The target is the PTS system cellobiose-specific IIA component from Breznakia.

Target sequence: MSKYEMEAFQIILHSGNARSSAYEAIASARNDDLGIANTKIEEARNEIVLAQKEHAKLLQRSTVENMEIDLLMMHAEDHVASSQVAVDLIQEMIRMYERFGDQHG

Starting minibinder sequence: SDEEDRRDAEELEDIARQMPRRSSDPEQRRRFERMIADAIEDSGGDARKAIDALRDIIYQLIAALF

The two are predicted to dock like this:
């Protein structure tokens, strides 16, 4: 089993988890569950950290083993980048809900 | 080595069992979960068989859900 492939799977998994948690966070914020929303965004950020950690391992391995870039690695890198952007944008949306929702009360 | 294969099979199982959570369709999630469980059972404790089956399932999960 290639360790390169394993690390790519981990990146894809954790990036996907981050995006899913972020979508759950904004859904919770829309439903006025801001405590749950903040918990879910924190989970999303923890998953991004895990994806970035696996990405660092993959880069270190590629440098040592005469890297051969393939579609799996490109797919994994696209996932971590897009998921980080999604998490950042969703957090800003939650802050908008907090600003306007909490001002009612 | 055999110990590396066991560790790899365990890591692949952990990855595969988490991926169906991406599906919003509970029936699809259950189908993938059964596929994973069947693959592990069919490997009969042979780590290399489990690795091959789980890799195949993970590629299917990536294509379907990621």

All structures and binding outcomes here are computed estimates, and none has been measured.

Change to the binder: D8V+R22H. Predicted effect on its hold on the target: tighter. Both swaps lie in helix 1. D8 rests against target M1 and M6, which V8 only grazes. R22 hydrogen-bonds to target S20 and the backbone of G16, but sits near the like charge of target R19. The shorter, largely neutral H22 keeps the S20 bond, bonds to N17 and plausibly relieves that repulsion, although neither swap is tested alone. This mutant becomes the baseline.

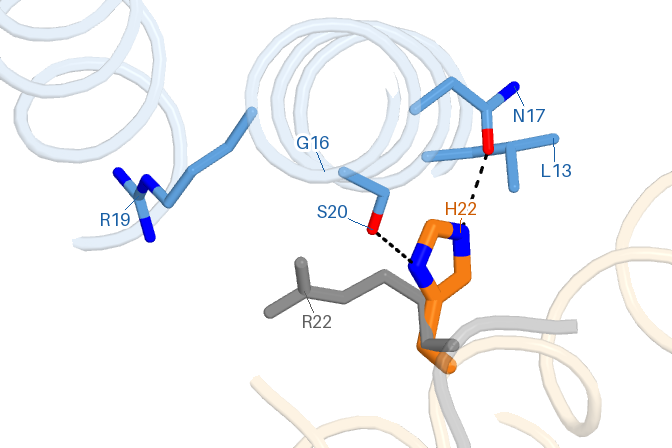
Binder swap R22H near target G16, N17, R19 and S20, with the old side chain in gray, the new one in orange and target residues in blue. The close-ups each come from a single predicted structure, whose polar contacts are dashed; some don't hold up in repeat predictions, and the text doesn't count them.

Bottom line on E11F: poorer predicted binding. In helix 1, binder E11 lies against target M6 and hydrogen-bonds to Q10. Phenylalanine touches both but cannot make the bond. Nearby, binder V8 gains contact with target M6, while L12 loses M6 and I15 loses F9, suggesting that the ring disturbs its neighbors' fit. The baseline stands.

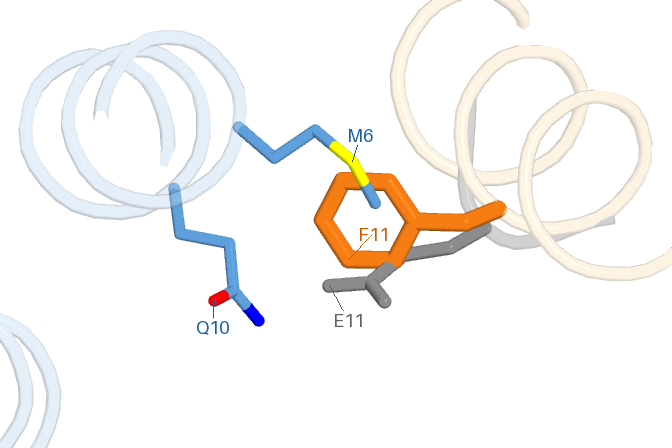
Binder swap E11F beside target M6 and Q10.

So, the V8L+M19F mutant versus the baseline: the mutant is predicted to bind more weakly. Both helix 1 side chains grow. L8 settles against target M1 and M6, and F19 adds target I12 to the methionine's contact with L13. Binder R21 also gains a hydrogen bond to target N17, but binder I15 trades target F9 for M6. That shift may outweigh the gains, and neither swap is kept.

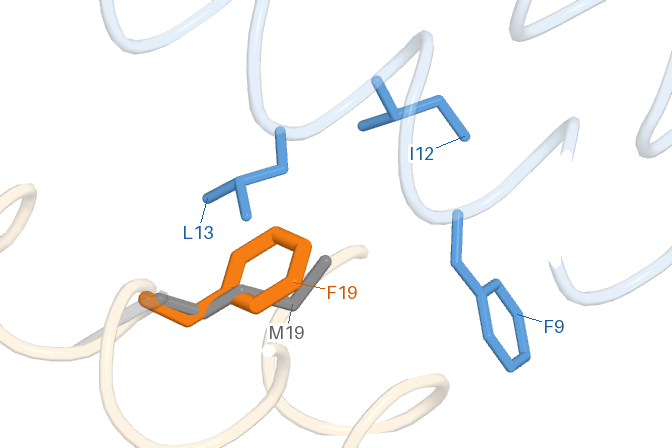
Binder swap M19F with target F9, I12 and L13.

With E11F+F66E, predicted binding goes down sharply. The mutant cannot be placed reliably on the target. In the baseline, the binder's terminal F66 leans on target I12 and H79, while its backbone hydrogen-bonds to H75 and H79. Glutamate would put a charge where the ring meets nonpolar surface. Since E11F alone costs less, F66E probably adds to the damage.

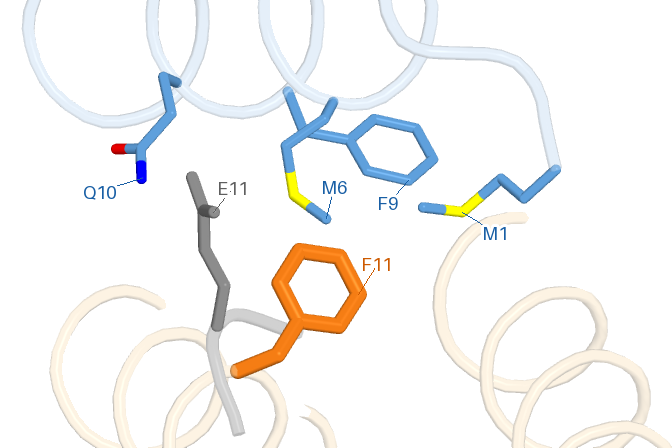
Binder swap E11F, laid onto the earlier design's pose, with target M1, M6, F9 and Q10.

The L12E mutant, set against the baseline, is predicted to be a much weaker binder. Binder L12, in helix 1, nestles among target M1, M6 and F9, and with glutamate there no dependable complex emerges. The likely reason is that a carboxylate must shed water to enter this greasy patch and finds no partner in return.

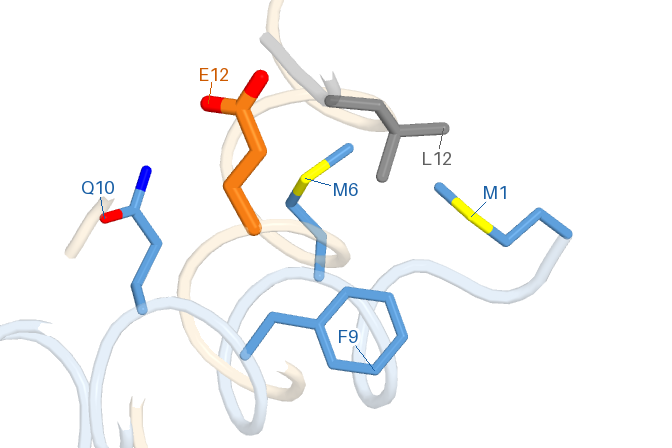
Binder swap L12E, laid onto the earlier design's pose, among target M1, M6, F9 and Q10.

For binding to the target, I62E is predicted to be highly detrimental. Binder I62 projects from helix 3 onto target F9 and I12, and the mutant has no trustworthy docked position. The same chemistry probably applies: both helices cover F9 with hydrocarbon, and a charge is poorly tolerated from either side.

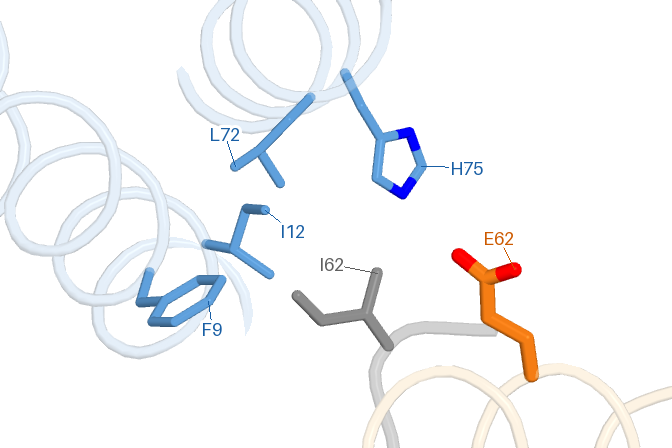
Binder swap I62E, laid onto the earlier design's pose, with target F9, I12, L72 and H75.

Change: I15H+R55Y+F66W. Predicted effect on the binder's hold: far looser. The swaps make position 15 more polar beside target F9 and Q10, remove the salt bridge from R55 in helix 3 to target E5, and enlarge the ring that meets target I12 and H79. The mutant's placement is uncertain, and the blame cannot be divided among the swaps.

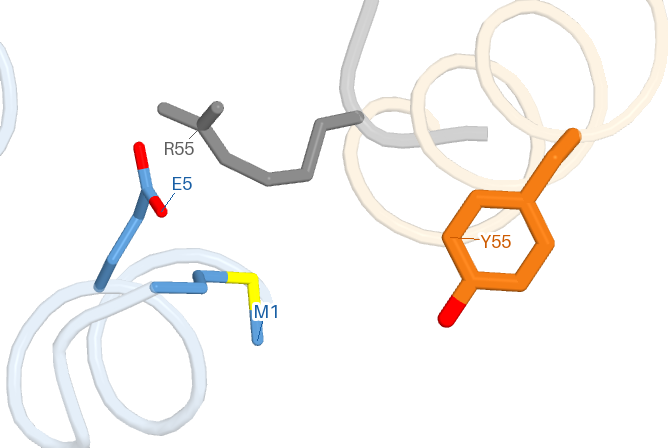
Binder swap R55Y, laid onto the earlier design's pose, near target M1 and E5.

Bottom line on I15W: much poorer predicted binding. Binder I15, in helix 1, fits against target F9 and Q10, whereas the tryptophan mutant yields no credible arrangement. Tryptophan is amply hydrophobic, so the trouble is probably size and shape, with too little room for an indole ring between the two proteins.

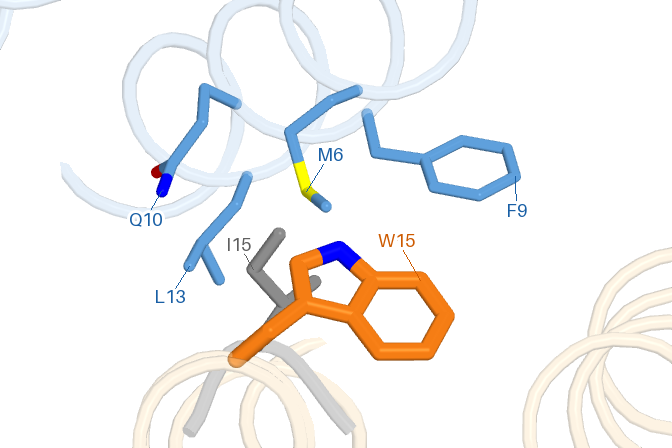
Binder swap I15W, laid onto the earlier design's pose, with target M6, F9, Q10 and L13.

So, E11Y versus the baseline: the mutant is predicted to bind far more weakly. Like glutamate, tyrosine touches target M6 and hydrogen-bonds to Q10. Binder V8 gains contact with target M1 and M6, while binder L12 loses M6, as it does with E11F. An aromatic ring at position 11 seems to unsettle L12, but the contacts do not explain why tyrosine costs so much.

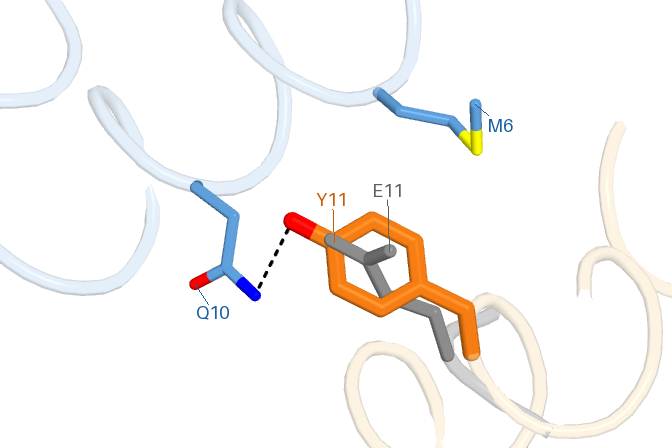
Binder swap E11Y beside target M6 and Q10.

What happens to predicted binding with I15Q is that it falls steeply. Binder Q15 still touches target Q10 and forms a hydrogen bond to the backbone of M6, which binder V8 now also contacts. However, the isoleucine's contact with target F9 is gone. The new bond appears to be poor compensation for uncovering that aromatic ring.

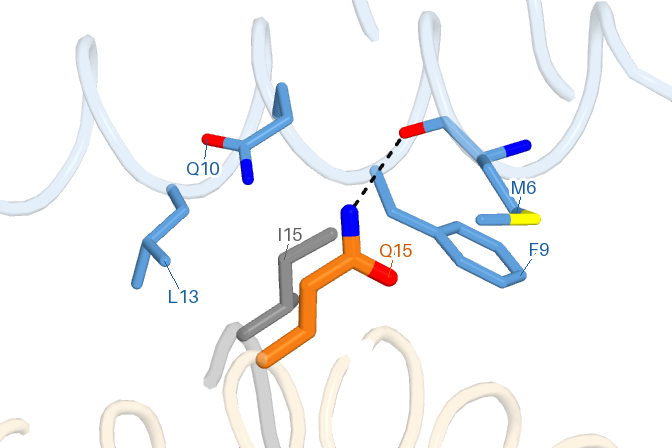
Binder swap I15Q with target M6, F9, Q10 and L13.

The I15E mutant, set against the baseline, is expected to be a far weaker binder. It is modelled in a different pose, where binder E15 has left target F9 and Q10 to lie against M96, near the like charge of E92. Together with the tryptophan and glutamine results, this suggests that position 15 needs a nonpolar side chain of moderate size.

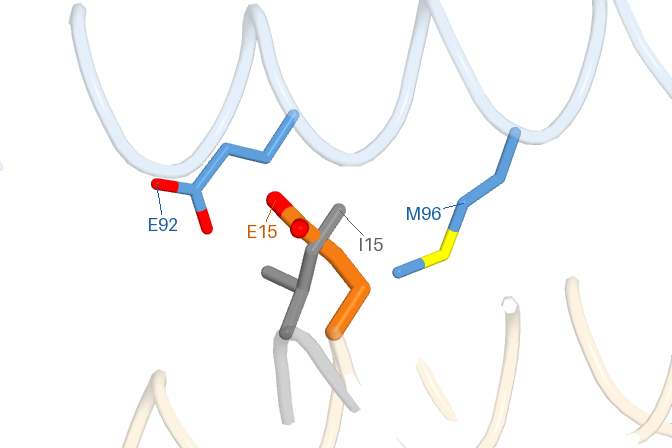
Binder swap I15E, with the old binder laid onto the new pose, near target E92 and M96.

For binding, E11F+L12Y+M19V is predicted to be strongly detrimental. Binder F11 again forfeits the hydrogen bond to target Q10. Y12 keeps target M6 and F9 and bonds to E5, but loses M1. The short V19 gives up the methionine's contact with target L13 and finds no lasting substitute. Crowding at one end of the patch and a gap at the other could both contribute.

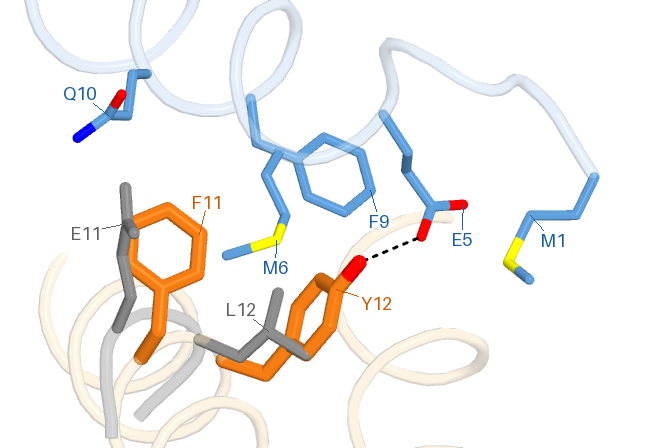
Binder swaps L12Y and E11F with target M1, E5, M6, F9 and Q10.

Change: H22L+Y59E+I62N. Predicted effect on the binder's hold: much looser. No convincing complex is found. Leucine cannot reproduce binder H22's hydrogen bonds to target N17 and S20. In helix 3, glutamate replaces a tyrosine that bonds to target E5 and touches F9 and L72, risking repulsion from E5, while asparagine brings a polar group to target F9 and I12. Any of these mismatches could be responsible.

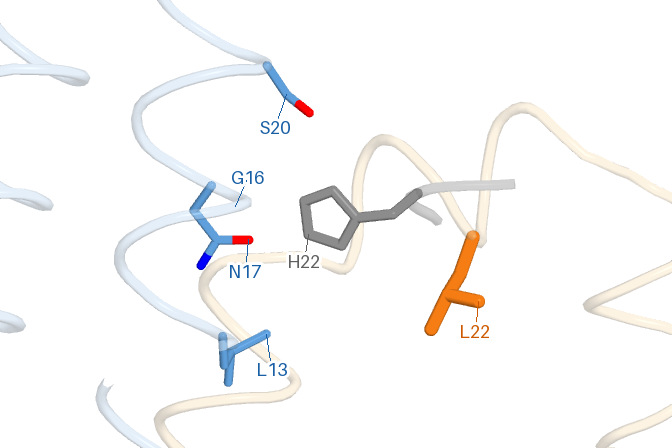
Binder swap H22L, laid onto the earlier design's pose, with target L13, G16, N17 and S20.

Bottom line on E11Q: improved predicted binding. Glutamine keeps the contact with target M6, although the hydrogen bond to Q10 disappears. That bond is evidently dispensable, and E11Y keeps it yet fares badly. The contacts alone do not account for the gain, but a neutral side chain of glutamate's shape may sit more easily beside methionine, without an aromatic ring's bulk. This mutant becomes the baseline.

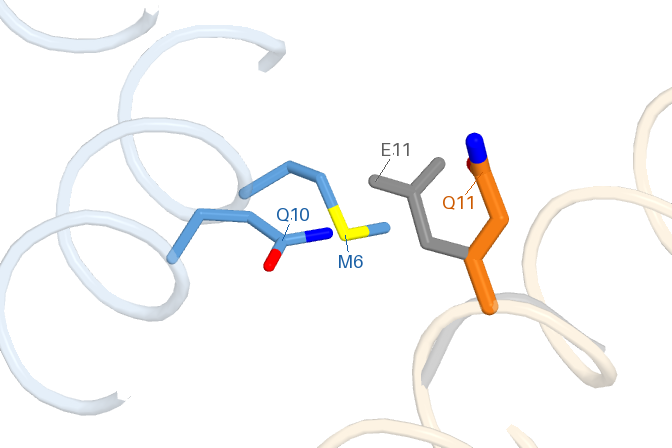
Binder swap E11Q beside target M6 and Q10.

So, R55S+I58L versus the baseline: the mutant is predicted to bind much more weakly. Binder R55 touches target M1 and pairs with E5, while I58, also in helix 3, meets F9. The mutant docks differently, with S55 against target I26 and bonded to R30 and Y97, and L58 against L89, I90 and M93. Losing the salt bridge is a plausible cause, though I58L may contribute. The baseline is unchanged.

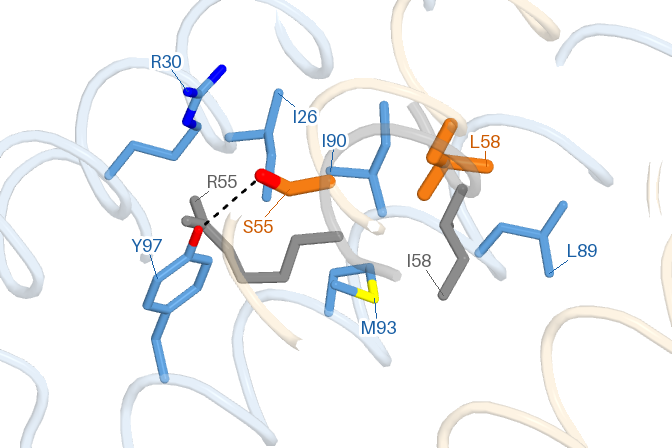
Binder swaps R55S and I58L, with the old binder laid onto the new pose, near target I26, R30, L89, I90, M93 and Y97.

With P20A+I40V+Y59L, predicted binding goes up. Binder L59 keeps the tyrosine's contact with target F9 but gives up L72 and the hydrogen bond to E5. Binder R55 now reaches target F9 and the backbone of F66 bonds to H75, while I15 loses Q10. Positions 20, in helix 1, and 40, in helix 2, have no persistent contact with the target before or after, though replacing proline with alanine could steady the helix. No swap can be credited individually, and all three pass into the baseline.

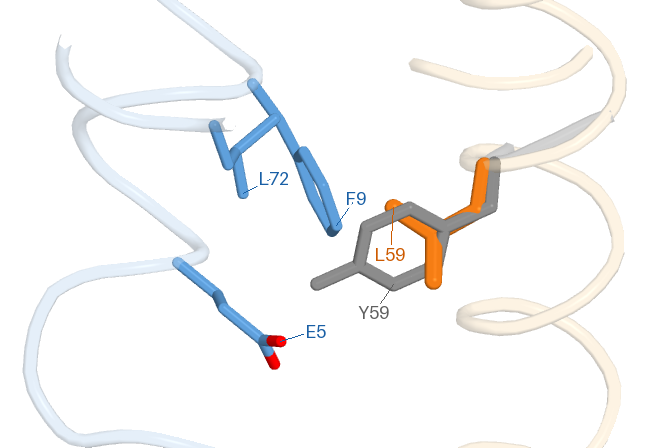
Binder swap Y59L with target E5, F9 and L72.

The H22M+I58K mutant, set against the baseline, is predicted to be a far weaker binder. Its position on the target is unresolved. Methionine cannot replace binder H22's hydrogen bonds to target N17 and S20, and lysine introduces a charge where binder I58 covers target F9. Either could explain the loss.

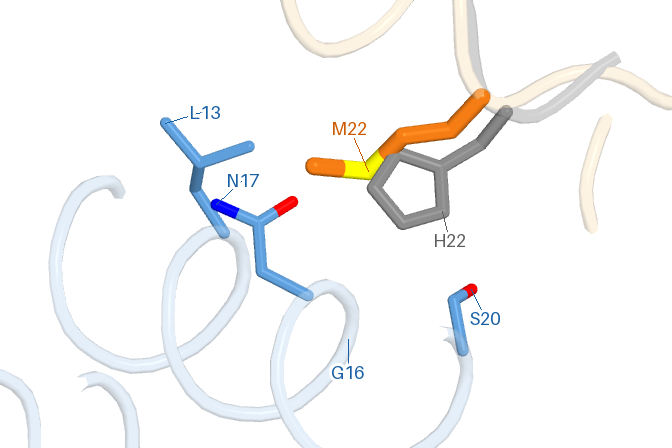
Binder swap H22M, laid onto the earlier design's pose, with target L13, G16, N17 and S20.

For binding, I15V+R55V+F66M is predicted to be detrimental. The binder shifts to another pose. V15 leaves target F9 and L13 and only brushes L89. V55 exchanges the E5 salt bridge for contacts with target I26, R30, M93 and Y97, and M66 moves from I12, G16 and H79 to S82, V85 and A86. The new residues are all nonpolar, so hydrophobicity alone seems insufficient to hold the original site. The swaps are dropped.

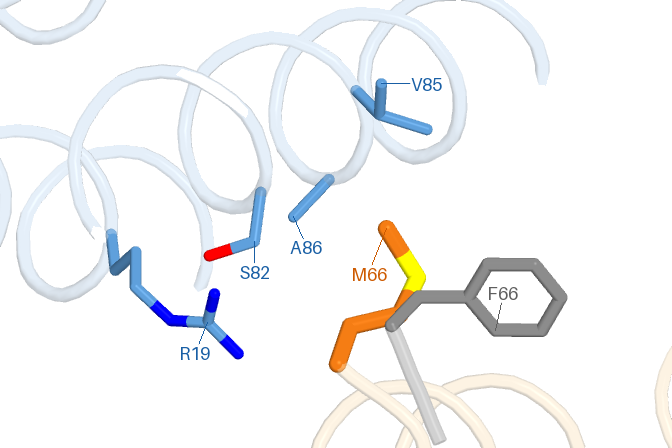
Binder swap F66M, with the old binder laid onto the new pose, near target R19, S82, V85 and A86.

Change: R55N. Predicted effect on the binder's hold: far looser. Binder R55 lies along target M1 and F9 and forms the salt bridge with E5. Asparagine has neither its reach nor its charge, and the binder relocates, with N55 touching target M93 and hydrogen-bonding to Y97. This lone swap supports the inference that R55 helps fix the pose, as the serine and valine mutants suggest.

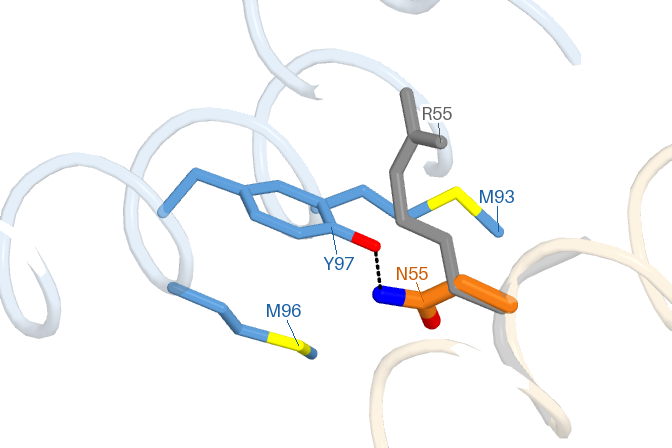
Binder swap R55N, with the old binder laid onto the new pose, near target M93, M96 and Y97.

The best design overall is therefore the baseline carrying D8V+E11Q+P20A+R22H+I40V+Y59L. It is predicted to bind far better than the starting design, and its interface is modelled with confidence.

Final minibinder sequence: SDEEDRRVAEQLEDIARQMARHSSDPEQRRRFERMIADAVEDSGGDARKAIDALRDIILQLIAALF

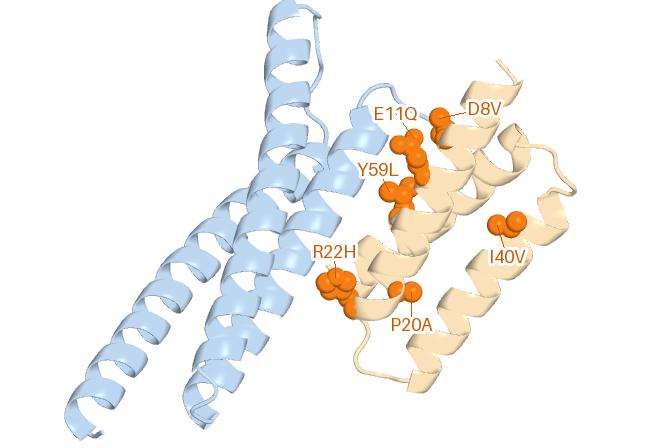
The whole final complex, with the target in pale blue, the binder in pale orange and the side chains that differ from the start as orange spheres.

The predictions favor a binder that covers the target's nonpolar strip of M1, M6, F9, I12 and L13, centered on F9. Binder L12, I15 and M19 do this from helix 1, and I58, L59 and I62 from helix 3, all with medium-sized nonpolar side chains. The clearest evidence is at positions 12, 15 and 62, where a single glutamate is very costly.

Around this core, the predictions favor arginine at binder position 55 to pair with target E5, and neutral glutamine at 11 beside target M6. They also support histidine at 22 for target N17 and S20, and phenylalanine at 66 against target I12, G16 and H79, although these two positions change only in company with others. They argue against charge on the nonpolar strip, aromatic bulk at 11 or 15, a polar residue at 15, and shortening R55. Extra contacts or hydrogen bonds bring no predicted benefit in the mutants where the binder's cover of target F9 or M6 slips.